# Designing a minibinder against lipoprotein LppN

The binder covers a surface of LppN, a lipoprotein from Actinomycetes, made up of an exposed β-strand and the loops and short helices around it. The surface includes a tryptophan, a proline-containing loop and several charged side chains.

Target sequence: MTAAPARQPRSVKWVDLQPGDCLAEPPPSDPAVVLVSVVDCAGPHHAEAYLRAPIPVNAALDDVATRECAAGLAHYTGATPAAGTYTATYLIDSDQDRTADNPYPSTVICLLQAADAQVMSGSARR

Starting binder, 65 residues: QLDDADWDELSESEKALVREIARHFASAGSASEVKVRFKLGGETYVFAYDRDNDEARLSRVRDFR

Predicted complex (target, then binder):
Amino acid sequence: MTAAPARQPRSVKWVDLQPGDCLAEPPPSDPAVVLVSVVDCAGPHHAEAYLRAPIPVNAALDDVATRECAAGLAHYTGATPAAGTYTATYLIDSDQDRTADNPYPSTVICLLQAADAQVMSGSARR
Amino acid sequence: QLDDADWDELSESEKALVREIARHFASAGSASEVKVRFKLGGETYVFAYDRDNDEARLSRVRDFR
């Protein structure tokens, strides 16, 4: 029996991120880059996904995403937004064809990062 | 600044939708960058807005599978 590393980094589409996934780097700004590296939260990482929530059809995307991610951050970390420990960003997966008359709800995916942009270790989950 | 062949392929109503998304994120929110995946006419697109530079980009993304 050998002591192997707990987990190897894995390449994941950002639309498939799940709460608890820690990212080596936040998703790149280039919209053509859809893959991110999910790593063991015990090791160094720069972002952590902490919530997936539906955005109802015809809801104001920005308003719902902002509210859901703010509430989710406080719940996940136990830290108040005013404490400023973490910043939140979000990604939106709107897997519906906008030219069709059959829209689906969107999904917000909330990510946290350290407010000082320093590398993190350990999950931010309380 | 959008200078992208994928942008030019969109209809005016599709462009209006993308502009509305950009307007919402430029005028509100605290995130320095936002990405949105959506579909138009069977094709998958990602819209990215960089708030620090007030730049929007659109890319068609091939099916990853």

All structures and effects on binding described here are computed, not measured. Each variant applies its swaps to the reference, the best design so far, which is initially the starting binder. Swaps always name binder residues.

## 1. K39T, V46L, R65M

K39, on the binder's first strand, forms a salt bridge with target D95, touches target D97 and shares a backbone hydrogen bond with target R98. V46, on the second strand, rests against target W14 and P31, and R65 grazes target K13. What happens when all three change?

Result: Predicted affinity falls, and the reference stays. The variant cannot be placed reliably on the target, so contacts cannot explain the loss.

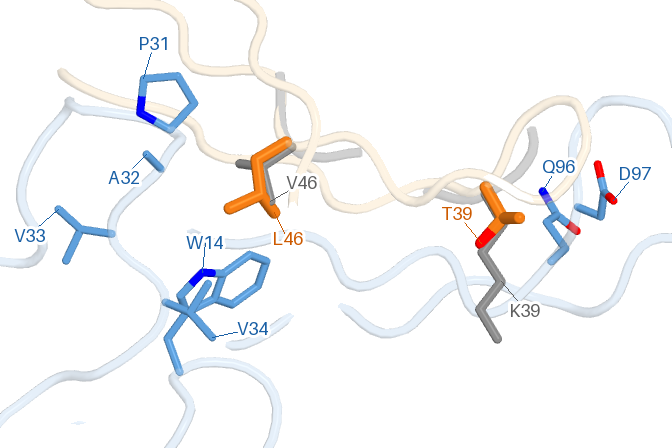
K39T and V46L near target W14, P31 and D97, with old side chains gray, new ones orange and target residues blue. Each close-up shows one of several predicted models, with close polar atoms joined by dashes; the text follows the consensus of the predictions, so the two can differ.

## 2. E14H, F64D

E14, on the binder's second helix, has no stable partner, while F64 in its tail lies against target K13. How do histidine and aspartate fare here?

Result: Predicted affinity is essentially unchanged, and neither swap is kept. D64 forms a salt bridge with target K13, and H14 brushes target T99. The charge pair may simply compensate for the lost aromatic contact.

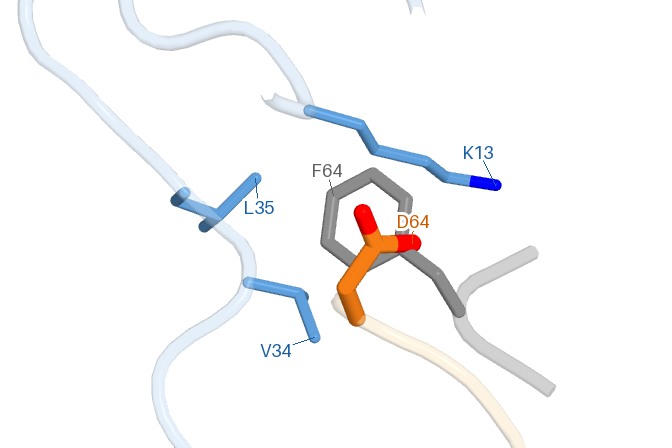
F64D beside target K13, V34 and L35.

## 3. E14H, F25N, F64E

E14H returns, and glutamate replaces F64 beside target K13. F25, which reaches from the second helix to target D62 and I92, becomes asparagine. What is the effect?

Result: The set is computed to be unfavorable and is dropped. No dependable bound structure emerges, though a small polar residue at binder position 25 plausibly suits nonpolar target I92 poorly.

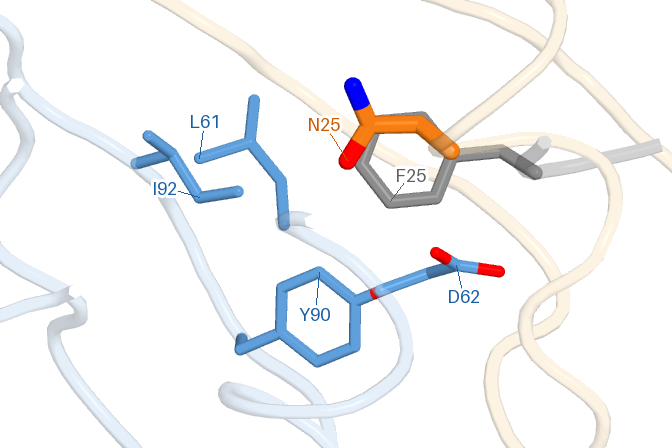
F25N among target L61, D62, Y90 and I92.

## 4. E33H, K35L

On the first strand, E33 skims target S29, T89 and Y90. K35 lies against target W14 and L91 and hydrogen-bonds to the backbone of target P28, V33 and I92. What follows from replacing both charged residues?

Result: The pair is predicted to strengthen binding, and this variant becomes the reference. H33 meets target S29 and makes a backbone hydrogen bond with target T89. L35 nestles among target W14, P28, S29 and L91, keeping the backbone bond to target I92. Leucine probably suits this largely nonpolar pocket because no charge has to be buried, although neither swap is tested alone.

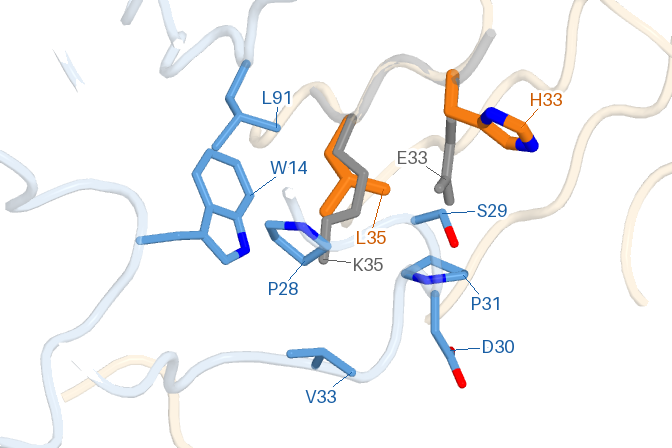
K35L and E33H with target W14, P28, S29 and L91.

## 5. L35F, L40R, F64A

Binder L35 occupies that pocket, L40 ends the first strand with light contact to target D97, R98 and T99, and F64 now covers target W14, V15 and V34. How do phenylalanine, arginine and alanine compare?

Result: Predicted affinity falls, so the swaps are discarded. F35 reaches further, to target D30 and P31, but R40 puts positive charge near target R98, and A64 only grazes target V34. Repulsion and lost packing could both contribute.

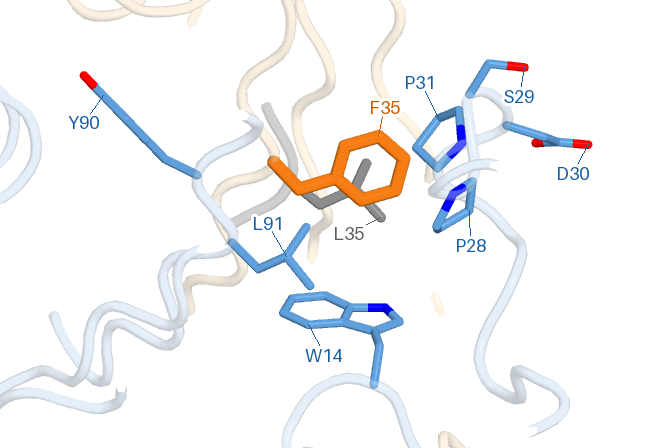
L35F amid target W14, P28, P31 and L91.

## 6. H33M, F38V, R57F

H33 contacts target S29 and T89, and F38, on the same strand, leans on target R98. R57, on the third strand, touches target P31 and hydrogen-bonds to the backbone of target S29. What do three nonpolar replacements do?

Result: They are computed to be strongly unfavorable and are not kept. The complex is too uncertain to show which swap is responsible.

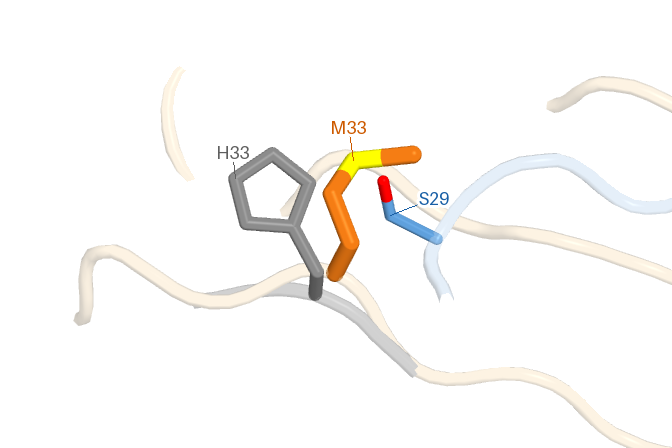
H33M next to target S29.

## 7. F25S, V61K

F25 sits against target D62, Y90 and I92, while loop residue V61 lightly touches target P31 and V34. How does the binder respond to serine and lysine?

Result: The swaps are predicted to weaken binding, and the reference stands. S25 keeps only a faint contact with target D62, and K61 remains peripheral. Loss of the aromatic ring is the likelier cause, consistent with variant 3.

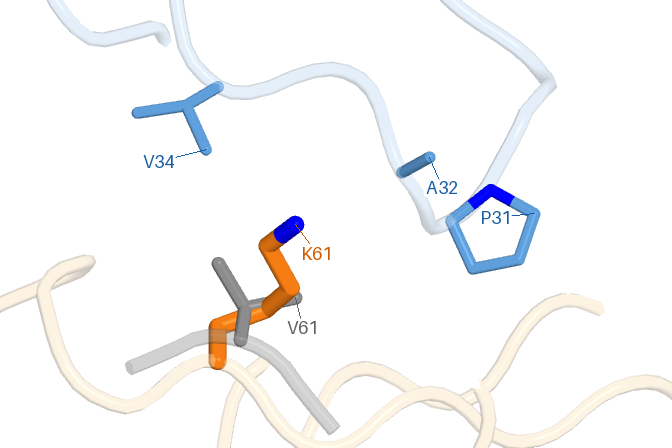
V61K near target P31, A32 and V34.

## 8. K39L, G41S, F64L

K39 pairs with the charge of target D95 and lies along target Q96 and D97. G41, in the following loop, makes a backbone hydrogen bond with target D97, and F64 covers target W14, V15 and V34. What comes of two leucines and a serine?

Result: Predicted affinity rises, and all three swaps enter the reference. L39 rests against target D95 and D97 and retains its backbone bonds to target Q96 and R98. S41 adds a backbone hydrogen bond with target T99, while L64 covers the same patch as before. The salt bridge at binder position 39 appears dispensable, but the credit cannot be divided.

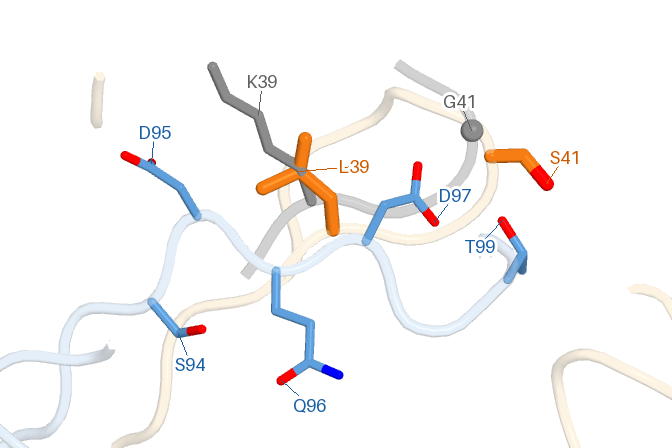
K39L and G41S along target D95, Q96, D97 and T99.

## 9. V36L, R57F, S59D

V36, on the first strand, touches target I92. On the third, R57 now forms a salt bridge with target D30 and touches target P31, while S59 meets target P31 and A32. What happens when they are swapped together?

Result: Predicted affinity falls sharply, and the variant is set aside. L36 additionally reaches target L61, but F57 loses the salt bridge and D59 sits against the same acidic loop. Trading positive charge for negative near target D30 may be costly, as may extra bulk at binder position 36.

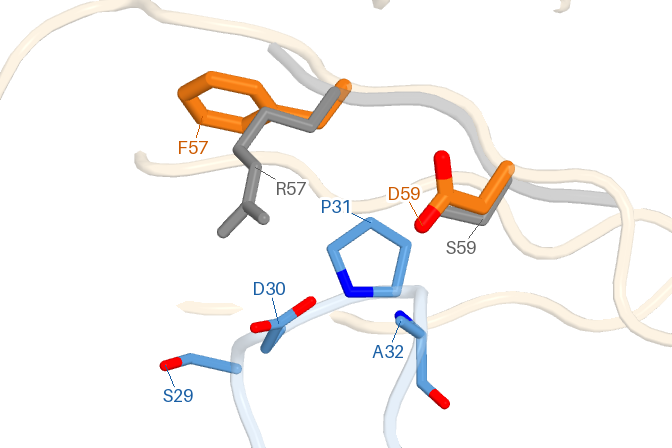
S59D and R57F facing target S29, D30, P31 and A32.

## 10. L17A, I21L, R62P

On the second helix, L17 contacts target R98 and T99, and I21 also meets target R98. Binder loop residue R62 has no lasting partner. How does this combination fare?

Result: It is computed to be favorable and is carried forward. A17 and L21 both touch target R98, and P62 stays off the target. Binder E14 gains contact with target T99, and F25 shifts from target Y90 to I92. The helix may settle better, or proline may stiffen the tail, but the contacts give no clear explanation.

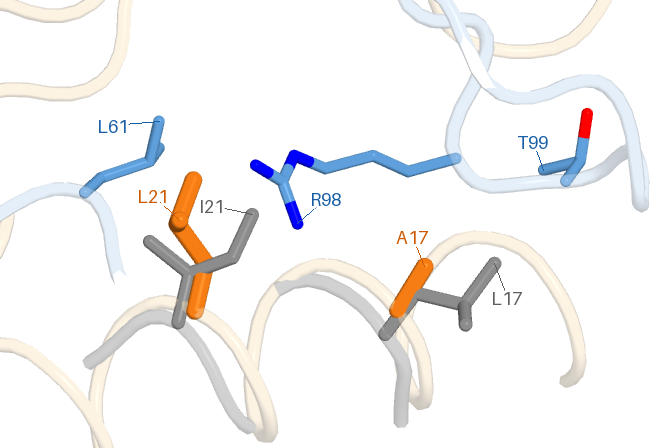
L17A and I21L with target L61, R98 and T99.

## 11. R37M, L40P

R37, midway along the first strand, lies against target W14, forms salt bridges with target D93 and D95, and pairs its backbone with target I92 and S94. L40 touches target T99. What do methionine and proline do here?

Result: They are predicted to weaken binding greatly and are rejected. No trustworthy bound arrangement is found. Methionine cannot form salt bridges and proline often distorts a strand, so either could be responsible.

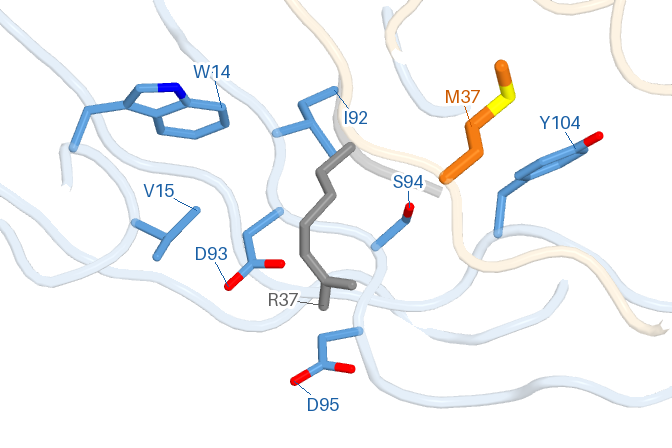
R37M among target W14, D93, S94 and D95.

## 12. A31V, S59A

A31, in the loop before the first strand, meets target T89 and Y90, and S59 meets target P31 and A32. What if one grows and the other shrinks?

Result: The pair is computed to be about neutral, leaving the reference in place. Both residues keep their partners, suggesting some tolerance for small side chains.

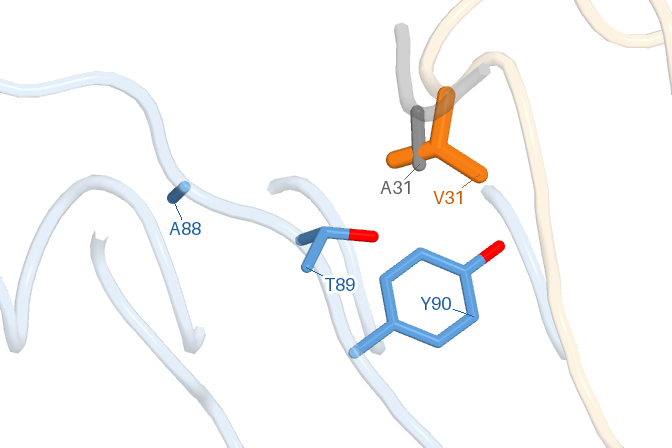
A31V beside target A88, T89 and Y90.

## 13. L40N, L64V

L40 contacts target T99, and L64 spans target W14, V15 and V34. What is the effect of replacing both leucines?

Result: Predicted affinity falls, so both leucines stay. N40 only skims target D97, R98 and T99. V64 keeps target V34 but trades target W14 and V15 for K13. Reduced packing may be the cause, though variant 2 shows that binder position 64 need not be nonpolar.

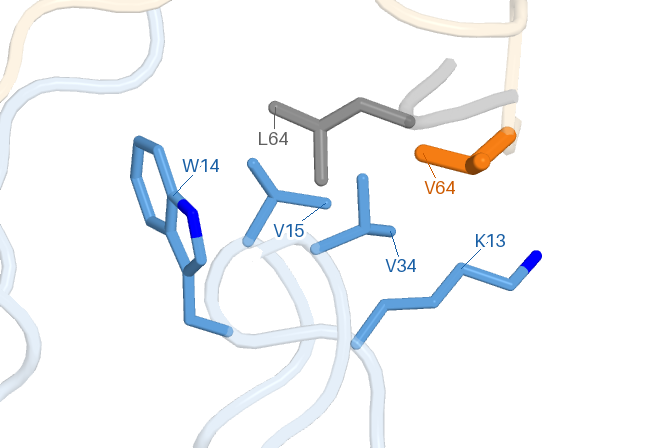
L64V near target K13, W14, V15 and V34.

## 14. H24E, A28S, S59A

H24, on the second helix, touches target A60 and D62 and hydrogen-bonds to the backbone of target L61 and D62. Loop residue A28 grazes target D62, and S59 adjoins target P31 and A32. How do these swaps compare?

Result: Predicted affinity holds roughly level, and none is adopted. E24 keeps the hydrogen bonds, S28 remains marginal and A59 retains its neighbors, which probably explains the similarity.

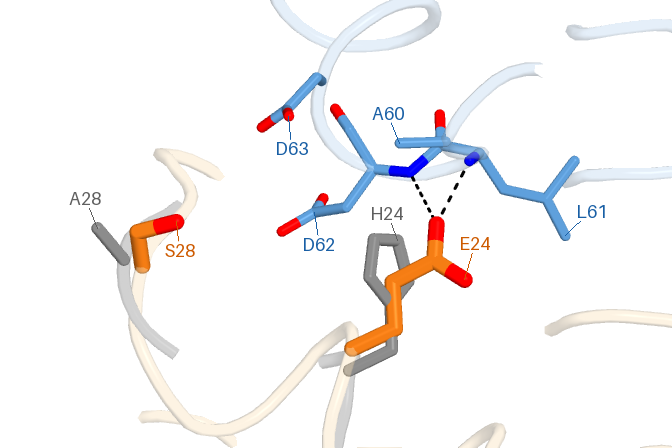
H24E and A28S along target A60, L61, D62 and D63.

## 15. D3S, G29S

D3, near the binder's N-terminus, makes no persistent contact, and loop residue G29 brushes target D62. What does serine do at both positions?

Result: Binding is predicted to stay about the same, and the reference is retained. Neither serine finds a new partner, as seems reasonable so far from the center of the interface.

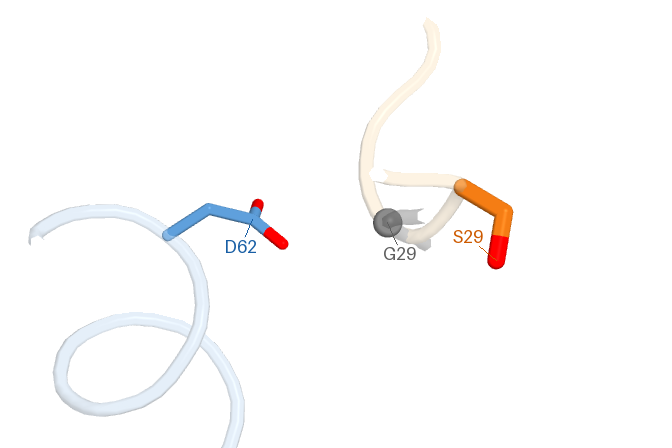
G29S next to target D62.

## 16. E9R, T44N, S59A

E9 on the first helix and T44 on the second strand lack steady target partners, while S59 borders target P31 and A32. What comes of changing them?

Result: The computed effect is about neutral, and the swaps are left out. R9 and N44 stay off the target, and A59 keeps the same contacts. The serine hydroxyl at binder position 59 again appears unnecessary.

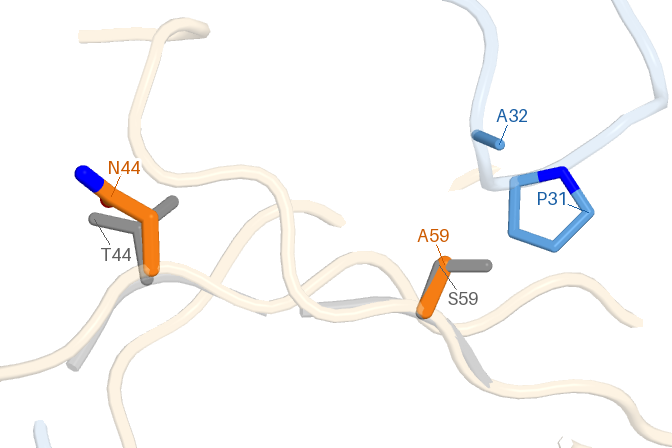
S59A and T44N with target P31 and A32.

## The resulting design

Variant 10 is the best overall, with predicted affinity far above that of the starting binder. It carries L17A, I21L, E33H, K35L, K39L, G41S, R62P and F64L.

Final sequence: QLDDADWDELSESEKAAVRELARHFASAGSASHVLVRFLLSGETYVFAYDRDNDEARLSRVPDLR

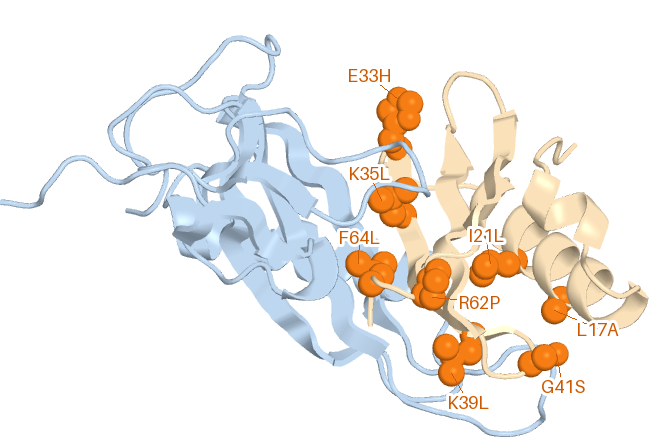
The final complex, with the target pale blue, the binder pale orange and side chains that differ from the start as orange spheres.

## What LppN wants from a binder

The predictions favor a binder strand whose positions 35, 37 and 39 pair through the backbone with the target stretch from I92 to R98. Because swaps come in groups, individual side-chain preferences are inferences. Along this strand, the favored residues are H33 beside target S29, L35 in the pocket at target W14 and L91, R37 opposite target D93 and D95, and F38 against target R98, followed by L39, L40 and S41.

Around the strand, the predictions favor aromatic F25 near target I92, nonpolar A17 and L21 beside target R98, R57 near target D30 and P31, and L64 over target W14, V15 and V34. Serine or alanine serves at binder position 59.

They disfavor variants with a small polar residue at binder position 25, a nonpolar replacement for arginine at 37 or 57, or arginine, asparagine or proline at 40.